# A helical minibinder for a zinc-ribbon 15 domain-containing protein

The binder covers a surface made mostly of β-strands, together with the N-terminal tail, on a zinc-ribbon 15 domain-containing protein from Microbacteriaceae. This surface mixes aromatic and aliphatic side chains with charged ones and exposed backbone. Two binder helices and the loop between them lie against it.

Target sequence: MIIFGTKGTSALLGVLFFVCRVCGNEAAQRLVKHRRWFTLFFIPVIPYSTKHVYTCAYCGAGTELDAEAAGRFQADAEHAAATRGGPQQQG

Starting binder sequence: SFEEFFLDVAEEAADSFQEVLNDLDKDEPKSKEQREQQLRALTVIIGIISMFISGLRIIIKTAKSPKIKKRAKKNLKIHEELFEKFKKKRAELQ

Modelled complex:
């Protein structure tokens, strides 16, 4: 609609590698923050739903985390990237 | 006309309010943060619906066109039903 509407947004928060509890394979687990918004002139103004879900890259299974667990997941993902980061790239 | 513009806006808003209500009915909060987010959204939307109800009542009372009055009465019934549903949802979460 033009004046009022709803909209979904997604943001990748981080990636960790661990054994998936659903399929048993070690795979990337991608944590995504999903929000639903009430919009005014297509602008998201009021969030009314927020979920944090990581999905297994191998099997596609999703697991919802609360905000505190999502924050820990994100911090762990940032730390893991920092300890792997910095090898030089050979072009 | 202004009445026709207002009625167009009110009808569009009602569709969006129903979408939000449907999403909230499917999305039971699992945390205090989710519940408070829903409560804040409900409170704002209830205020917006109240504004539409007031405007629709004015149009019903003052419009000269019988067609406009009939359209406004239909809209008012829809908004009053949404108003009660949103208030009920807010009460369930409190």
């Amino acid at each position: 609609m033009i004046i009022f509407g709803t909209k979904g947004t997604s943001a990748l928060l981080g990636v960790l590698f661990f054994v998936c509890r659903v399929c048993g394979n070690e795979a990337a687990q991608r944590l995504v923050k999903h929000r639903r918004w009430f919009t005014l002139f297509f602008i998201p103004v009021i969030p009314y739903s927020t979920k944090h879900v990581y999905t297994c890259a191998y099997c596609g299974a999703g697991t919802e985390l609360d905000a505190e667990a999502a924050g820990r997941f994100q911090a762990d993902a940032e730390h893991a990237a920092a300890t792997r980061g910095g090898p030089q790239q050979q072009g | 006309s202004f009445e026709e513009f207002f009625l167009d806006v009110a009808e569009e808003a009602a569709d969006s309010f129903q979408e939000v209500l449907n999403d909230l009915d499917k999305d039971e909060p699992k945390s205090k943060e989710q519940r408070e987010q829903q409560l804040r959204a409900l409170t704002v939307i209830i205020g917006i619906i109240s504004m539409f109800i007031s405007g629709l009542r004015i149009i019903i009372k003052t419009a000269k066109s019988p067609k406009i009055k009939k359209r406004a009465k239909k809209n008012l019934k829809i908004h009053e039903e949404l108003f009660e549903k949103f208030k009920k949802k807010r009460a369930e979460l409190q």

All structures here are predicted, and every binding outcome is inferred from them, not measured. Each step makes a change to the parent sequence, meaning the best binder so far.

1. Ala13, in the binder's first helix, touches target Phe4. What does A13W do? The variant is predicted to bind much more weakly, and it has no reliable placement on the target. A likely reason is that the space beside Phe4 fits a methyl group but not an indole ring.

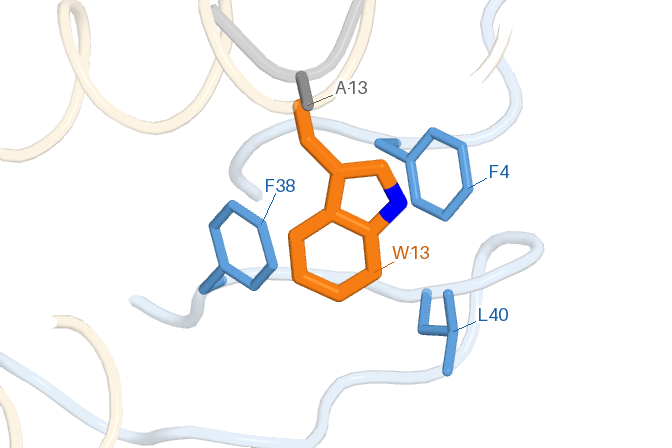
A13W beside target Phe4, Phe38 and Leu40, with the old side chain gray, the new one orange and the target's residues blue. Throughout, dashed lines are the polar contacts of just the one model drawn; the discussion ignores those that don't recur across predictions.

2. In the binder's second helix, Val44 rests against target Ile46. How does V44F fare? Predicted binding is about the same, so the parent sequence stays. The ring reaches target Phe38 and Val45 as well as Ile46, and binder Glu19 gains a salt bridge to target Arg36. There seems to be room here, though the added contacts bring no clear benefit.

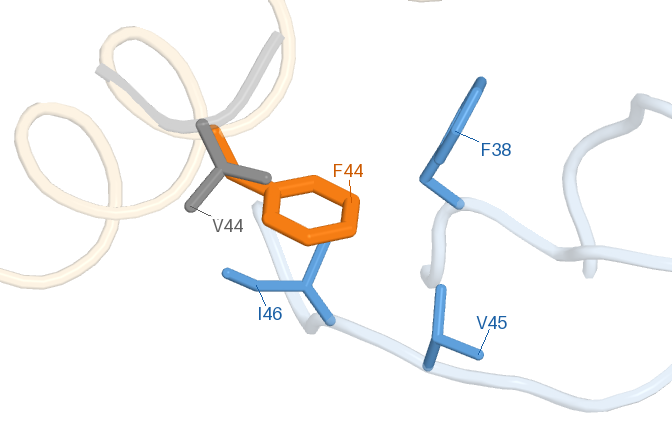
V44F with target Phe38, Val45 and Ile46.

3. Ser16, in the binder's first helix, lies against target Phe4 and Gly5 and hydrogen-bonds to their backbone. What follows from S16Q? Predicted binding hardly moves, and the change is not kept. Glutamine still touches both residues but bonds to the backbone of target Thr6 instead, perhaps an even trade.

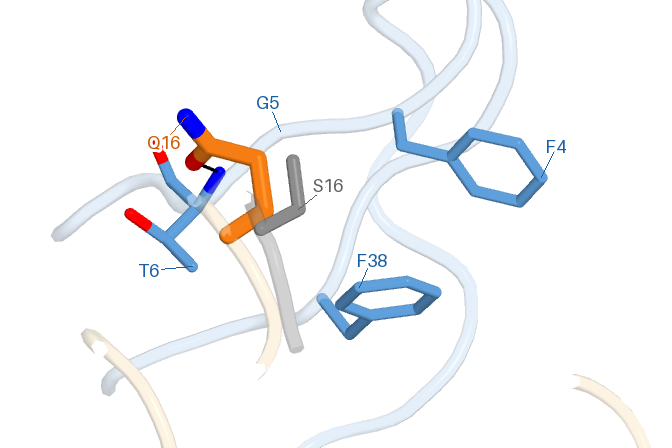
S16Q with target Phe4, Gly5, Thr6 and Phe38.

4. Gln37, in the binder's second helix, lies along target Pro47, Tyr48 and Ser49 and hydrogen-bonds to Thr50, including its backbone. What happens with Q37Y? The binder is predicted to bind far more weakly, with no dependable bound arrangement. A bulky, rigid ring probably cannot reproduce the amide's hydrogen bonds to the strand.

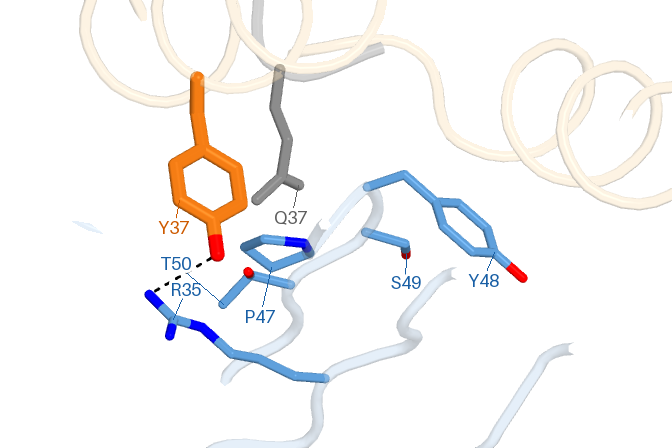
Q37Y with target Arg35 and Pro47 through Thr50.

5. Val9, in the binder's first helix, contacts target Ile3 and Phe4. What is the effect of V9Y? This variant is predicted to bind much more weakly, and its position on the target is uncertain. Tyrosine may be too large to fit beside the target's N-terminal segment.

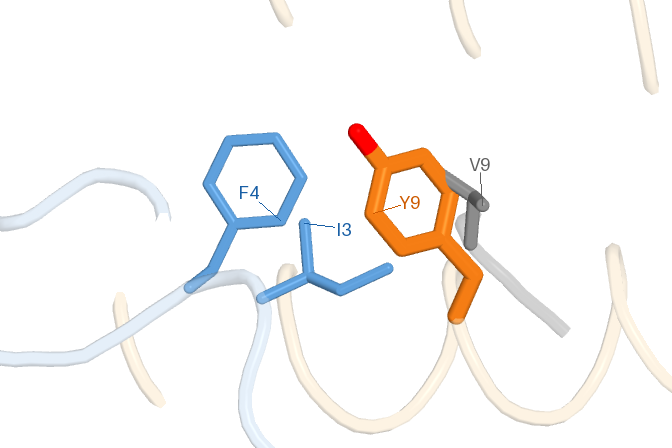
V9Y with target Ile3 and Phe4.

6. Late in the binder's first helix, Asp23 forms a salt bridge with target Arg36 and both touches and hydrogen-bonds to Tyr48. How does D23N compare? It is predicted to bind more weakly, and no trustworthy complex emerges. Asparagine has nearly the same shape but is neutral, which suggests that the charge facing Arg36 matters.

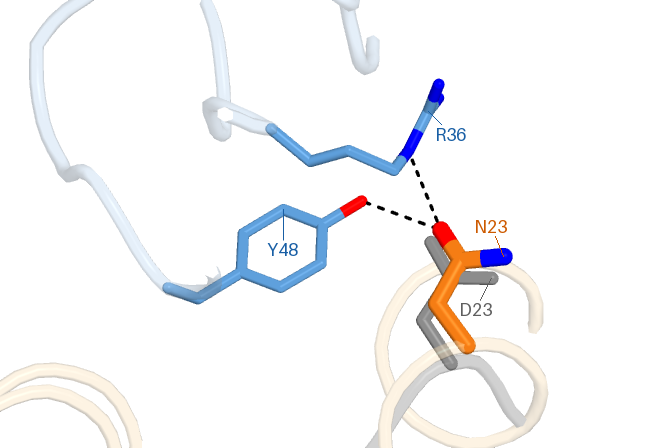
D23N with target Arg36 and Tyr48.

7. Asp27, in the binder's loop, hydrogen-bonds to target Ser49 and forms a salt bridge with Lys51. What does D27H do? The design is predicted to bind more weakly. Histidine still touches Lys51 but makes neither polar interaction, probably because a mostly neutral ring is a poor substitute for a short carboxylate.

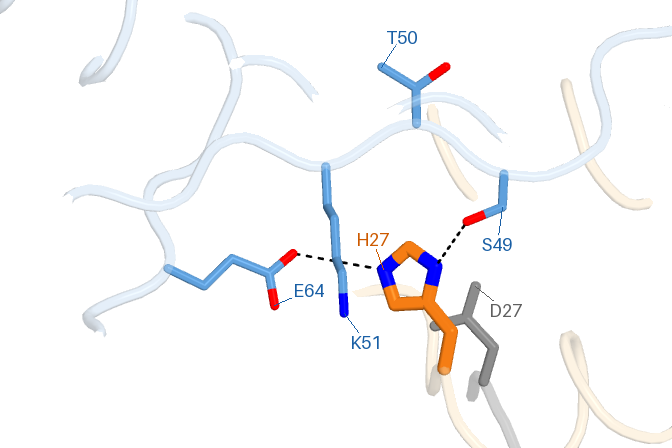
D27H with target Ser49, Thr50, Lys51 and Glu64.

8. Binder Gln37 still runs along target Pro47 to Ser49 and bonds to Thr50. What comes of Q37E? The variant is predicted to bind more tightly and becomes the parent sequence. Glutamate keeps those contacts while adding a salt bridge to target Arg35 and a hydrogen bond to the Ser49 backbone. The gain likely comes from supplying a complementary charge with almost no change in shape.

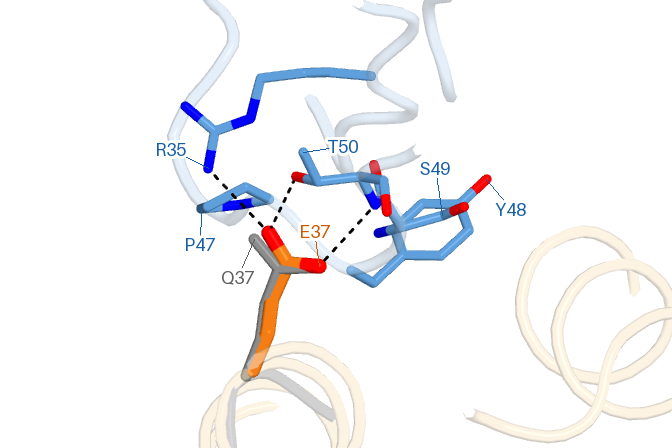
Q37E with target Arg35 and Pro47 through Thr50.

9. Binder Asp23 links target Arg36 and Tyr48. How does D23S fare? With serine, the binder is predicted to bind much more weakly. It still touches Tyr48, but the salt bridge and hydrogen bond are gone. Serine has no charge to offer Arg36 and is probably too short to bond with the tyrosine.

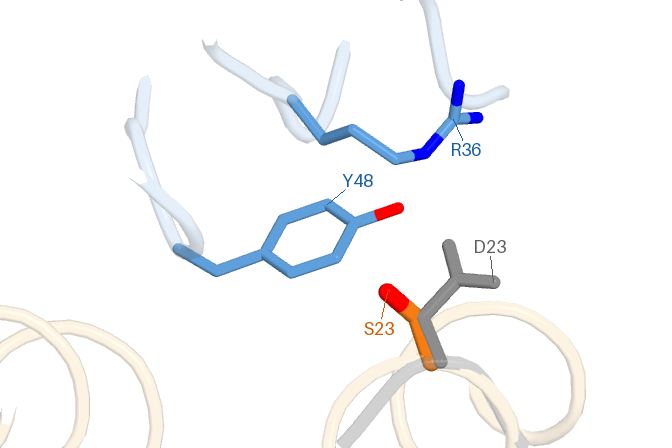
D23S with target Arg36 and Tyr48.

10. Phe52, in the binder's second helix, meets target Phe4. What happens with F52Y? The design is predicted to bind far more weakly and cannot be placed with confidence. Only a hydroxyl is added, so it may clash or become buried in a nonpolar spot without a partner.

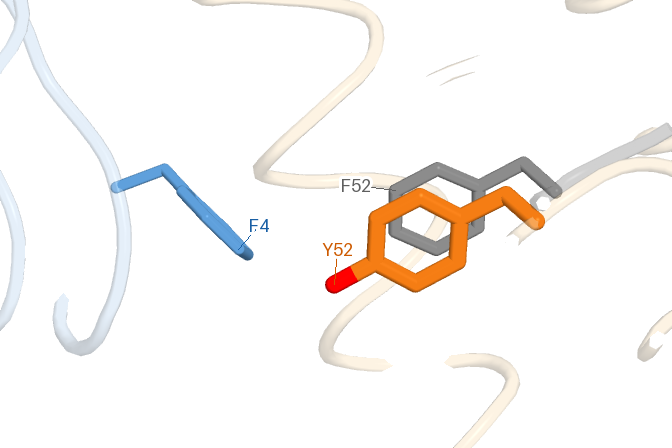
F52Y with target Phe4.

11. Binder Asp23 pairs with target Arg36 and bonds to Tyr48. What is the result of D23I? This variant is predicted to bind much more weakly, with no well-defined binding mode. Isoleucine can make neither polar interaction. The amide, hydroxyl and hydrocarbon replacements all lack a negative charge, which is the likeliest common cause.

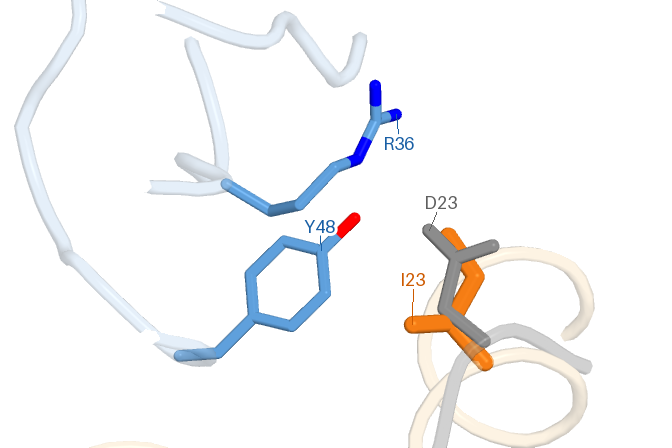
D23I with target Arg36 and Tyr48.

12. Binder Val9 sits against target Ile3 and Phe4. What does V9S do? The binder is predicted to bind more tightly, and the change joins Q37E in the parent sequence. Serine touches target Ile2 and hydrogen-bonds to its backbone. Nearby, binder Phe5 and Asp8 pick up target Ile2 and Met1 respectively, while binder Glu12 loses its bonds to the Ile2 and Ile3 backbone. A small polar residue may let the tail settle along the helix in a way that valine and tyrosine do not.

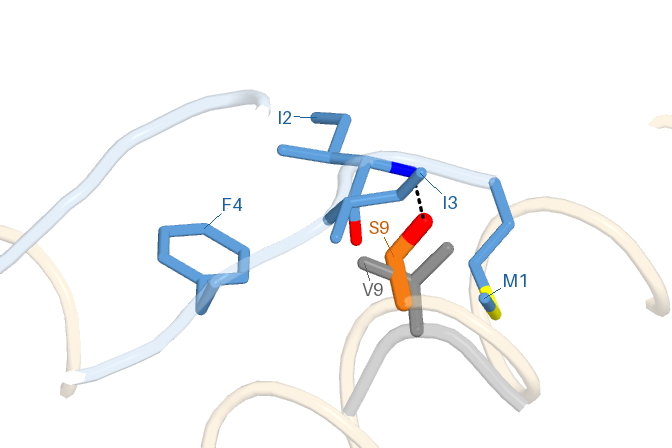
V9S with target Met1 through Phe4.

13. In the binder's loop, Asp27 holds target Ser49 by a hydrogen bond and Lys51 by a salt bridge. How does D27Q compare? It is predicted to bind far more weakly. Glutamine only grazes target Lys51 and Glu64, and binder Glu37 loses its bond to the Ser49 backbone. As with histidine, removing the short acid appears to loosen the loop's hold.

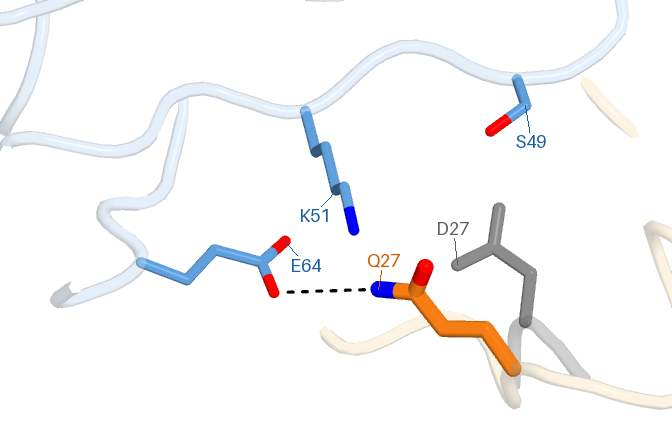
D27Q with target Ser49, Lys51 and Glu64.

14. Binder Glu37 pairs with target Arg35, lies along Pro47 to Ser49, and hydrogen-bonds to Ser49 and Thr50. What follows from E37T? The variant is predicted to bind much more weakly. Threonine retains only the contact with Tyr48, presumably because it is uncharged and too short to reach the other partners.

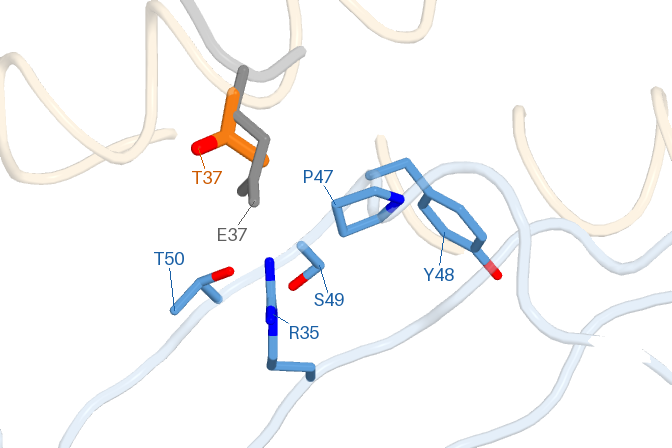
E37T with target Arg35 and Pro47 through Thr50.

15. Glu12, in the binder's first helix, now touches target Met1, Ile3 and Phe4 without hydrogen-bonding to them. What is the effect of E12N? The design is predicted to bind more tightly and becomes the parent sequence. Asparagine touches Met1 and bonds to the Phe4 backbone, while binder Ile48 gains contact with target Phe38. The shorter amide, which can both donate and accept hydrogen bonds, may suit this backbone better.

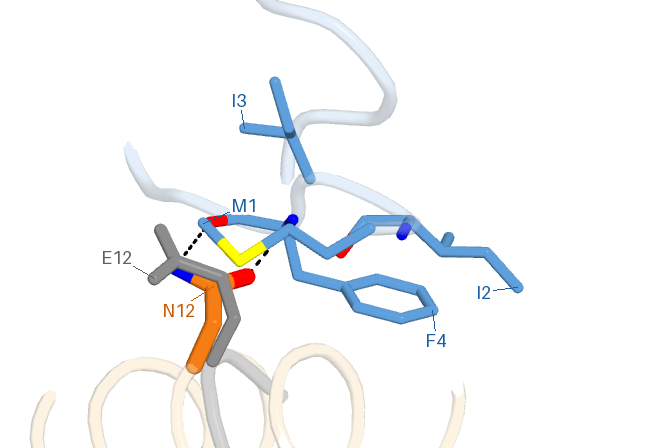
E12N with target Met1 through Phe4.

16. Binder Ser16 contacts target Phe4 and Gly5 and bonds to their backbone. What happens with S16I? Predicted binding is essentially unchanged, and serine stays. Isoleucine gives up the hydrogen bonds but touches Phe4, Gly5 and target Phe38, which in turn loses contact with binder Ile45. Nonpolar contact may roughly repay the lost bonds.

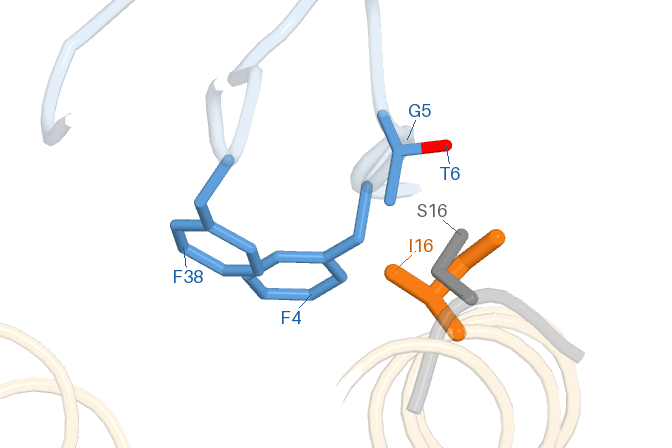
S16I with target Phe4, Gly5, Thr6 and Phe38.

17. Binder Glu37 makes polar links to target Arg35, Ser49 and Thr50 while lying along Pro47 to Ser49. How does E37F fare? The binder is predicted to bind far more weakly. The ring still covers Pro47 to Ser49 but makes none of the polar links. Binder Lys30 also loses its salt bridge to target Glu64, and binder Ile45 and Ile48 lose target Phe38. Covering this site is apparently not enough without the polar bonds.

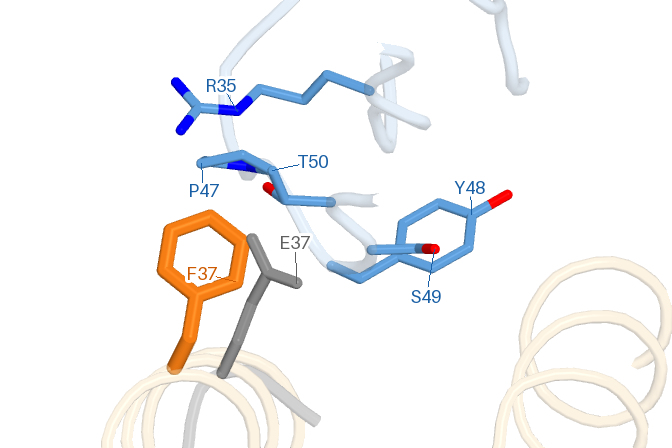
E37F with target Arg35 and Pro47 through Thr50.

18. Near the start of the binder's first helix, Phe5 touches target Met1 and Ile2. What does F5M do? There is little difference in predicted binding, so the parent sequence stands. Methionine only brushes Met1, suggesting that the ring's contacts at this edge contribute little.

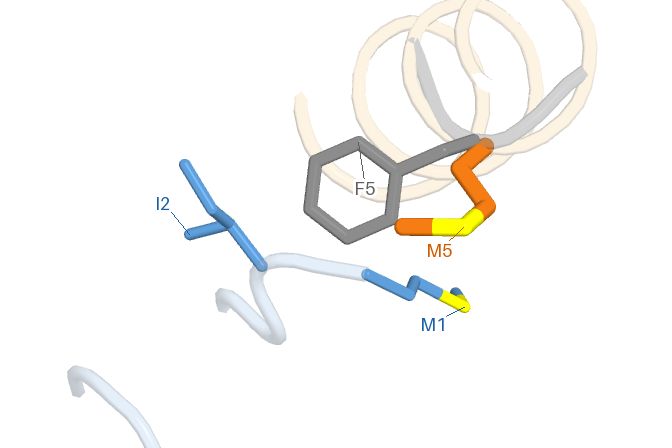
F5M with target Met1 and Ile2.

19. Asp8, on the same binder helix, contacts target Met1. What comes of D8Y? The variant is predicted to bind about as tightly as the parent sequence and is not kept. Tyrosine also touches just Met1, so this peripheral position probably depends little on size or charge.

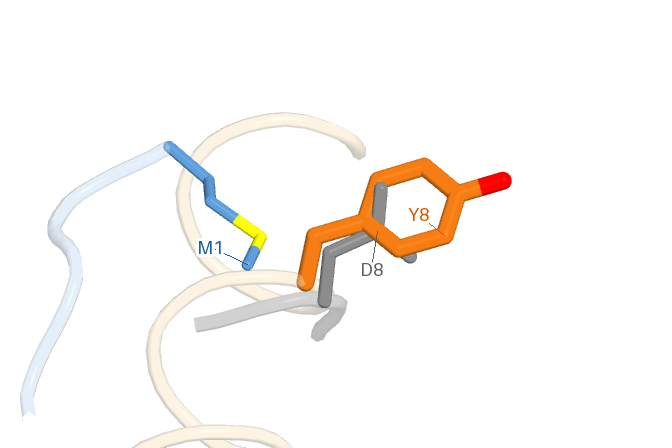
D8Y with target Met1.

The best design carries V9S+E12N+Q37E. It is predicted to bind much more tightly than the starting binder, and its interface is modelled with confidence.

Final binder sequence: SFEEFFLDSAENAADSFQEVLNDLDKDEPKSKEQREEQLRALTVIIGIISMFISGLRIIIKTAKSPKIKKRAKKNLKIHEELFEKFKKKRAELQ

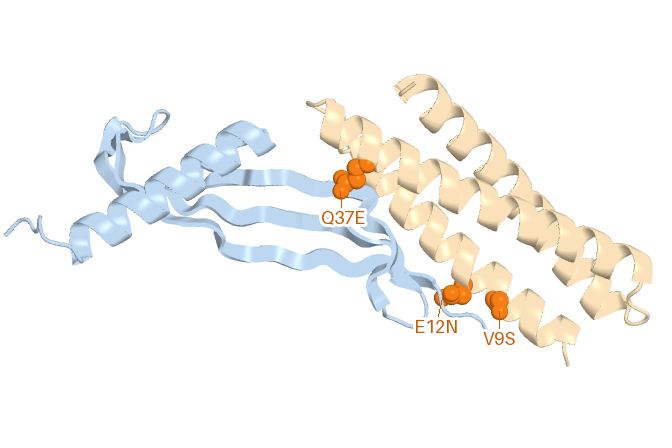
The final complex, with the target pale blue, the binder pale orange and the side chains changed by V9S+E12N+Q37E as orange spheres.

On this target, the predictions favor acids facing the basic residues of the strands: binder Asp23 to target Arg36, Asp27 to Lys51, and Glu37 to Arg35. Each acid also hydrogen-bonds within the target's Tyr48 to Thr50 stretch. Every replacement tried for these acids is predicted to bind more weakly, even the similarly shaped amides.

Along the target's N-terminal segment, the predictions favor small polar side chains that bond to the backbone, namely binder Ser9 and, alongside it, Asn12. Around target Phe4 they favor keeping the nonpolar Ala13 and Phe52 of the binder, and avoiding large rings at positions 9 and 13 or an added hydroxyl at 52. Binder positions 5, 8, 16 and 44 tolerate the changes tried, but even added contact at 44 brings no predicted gain.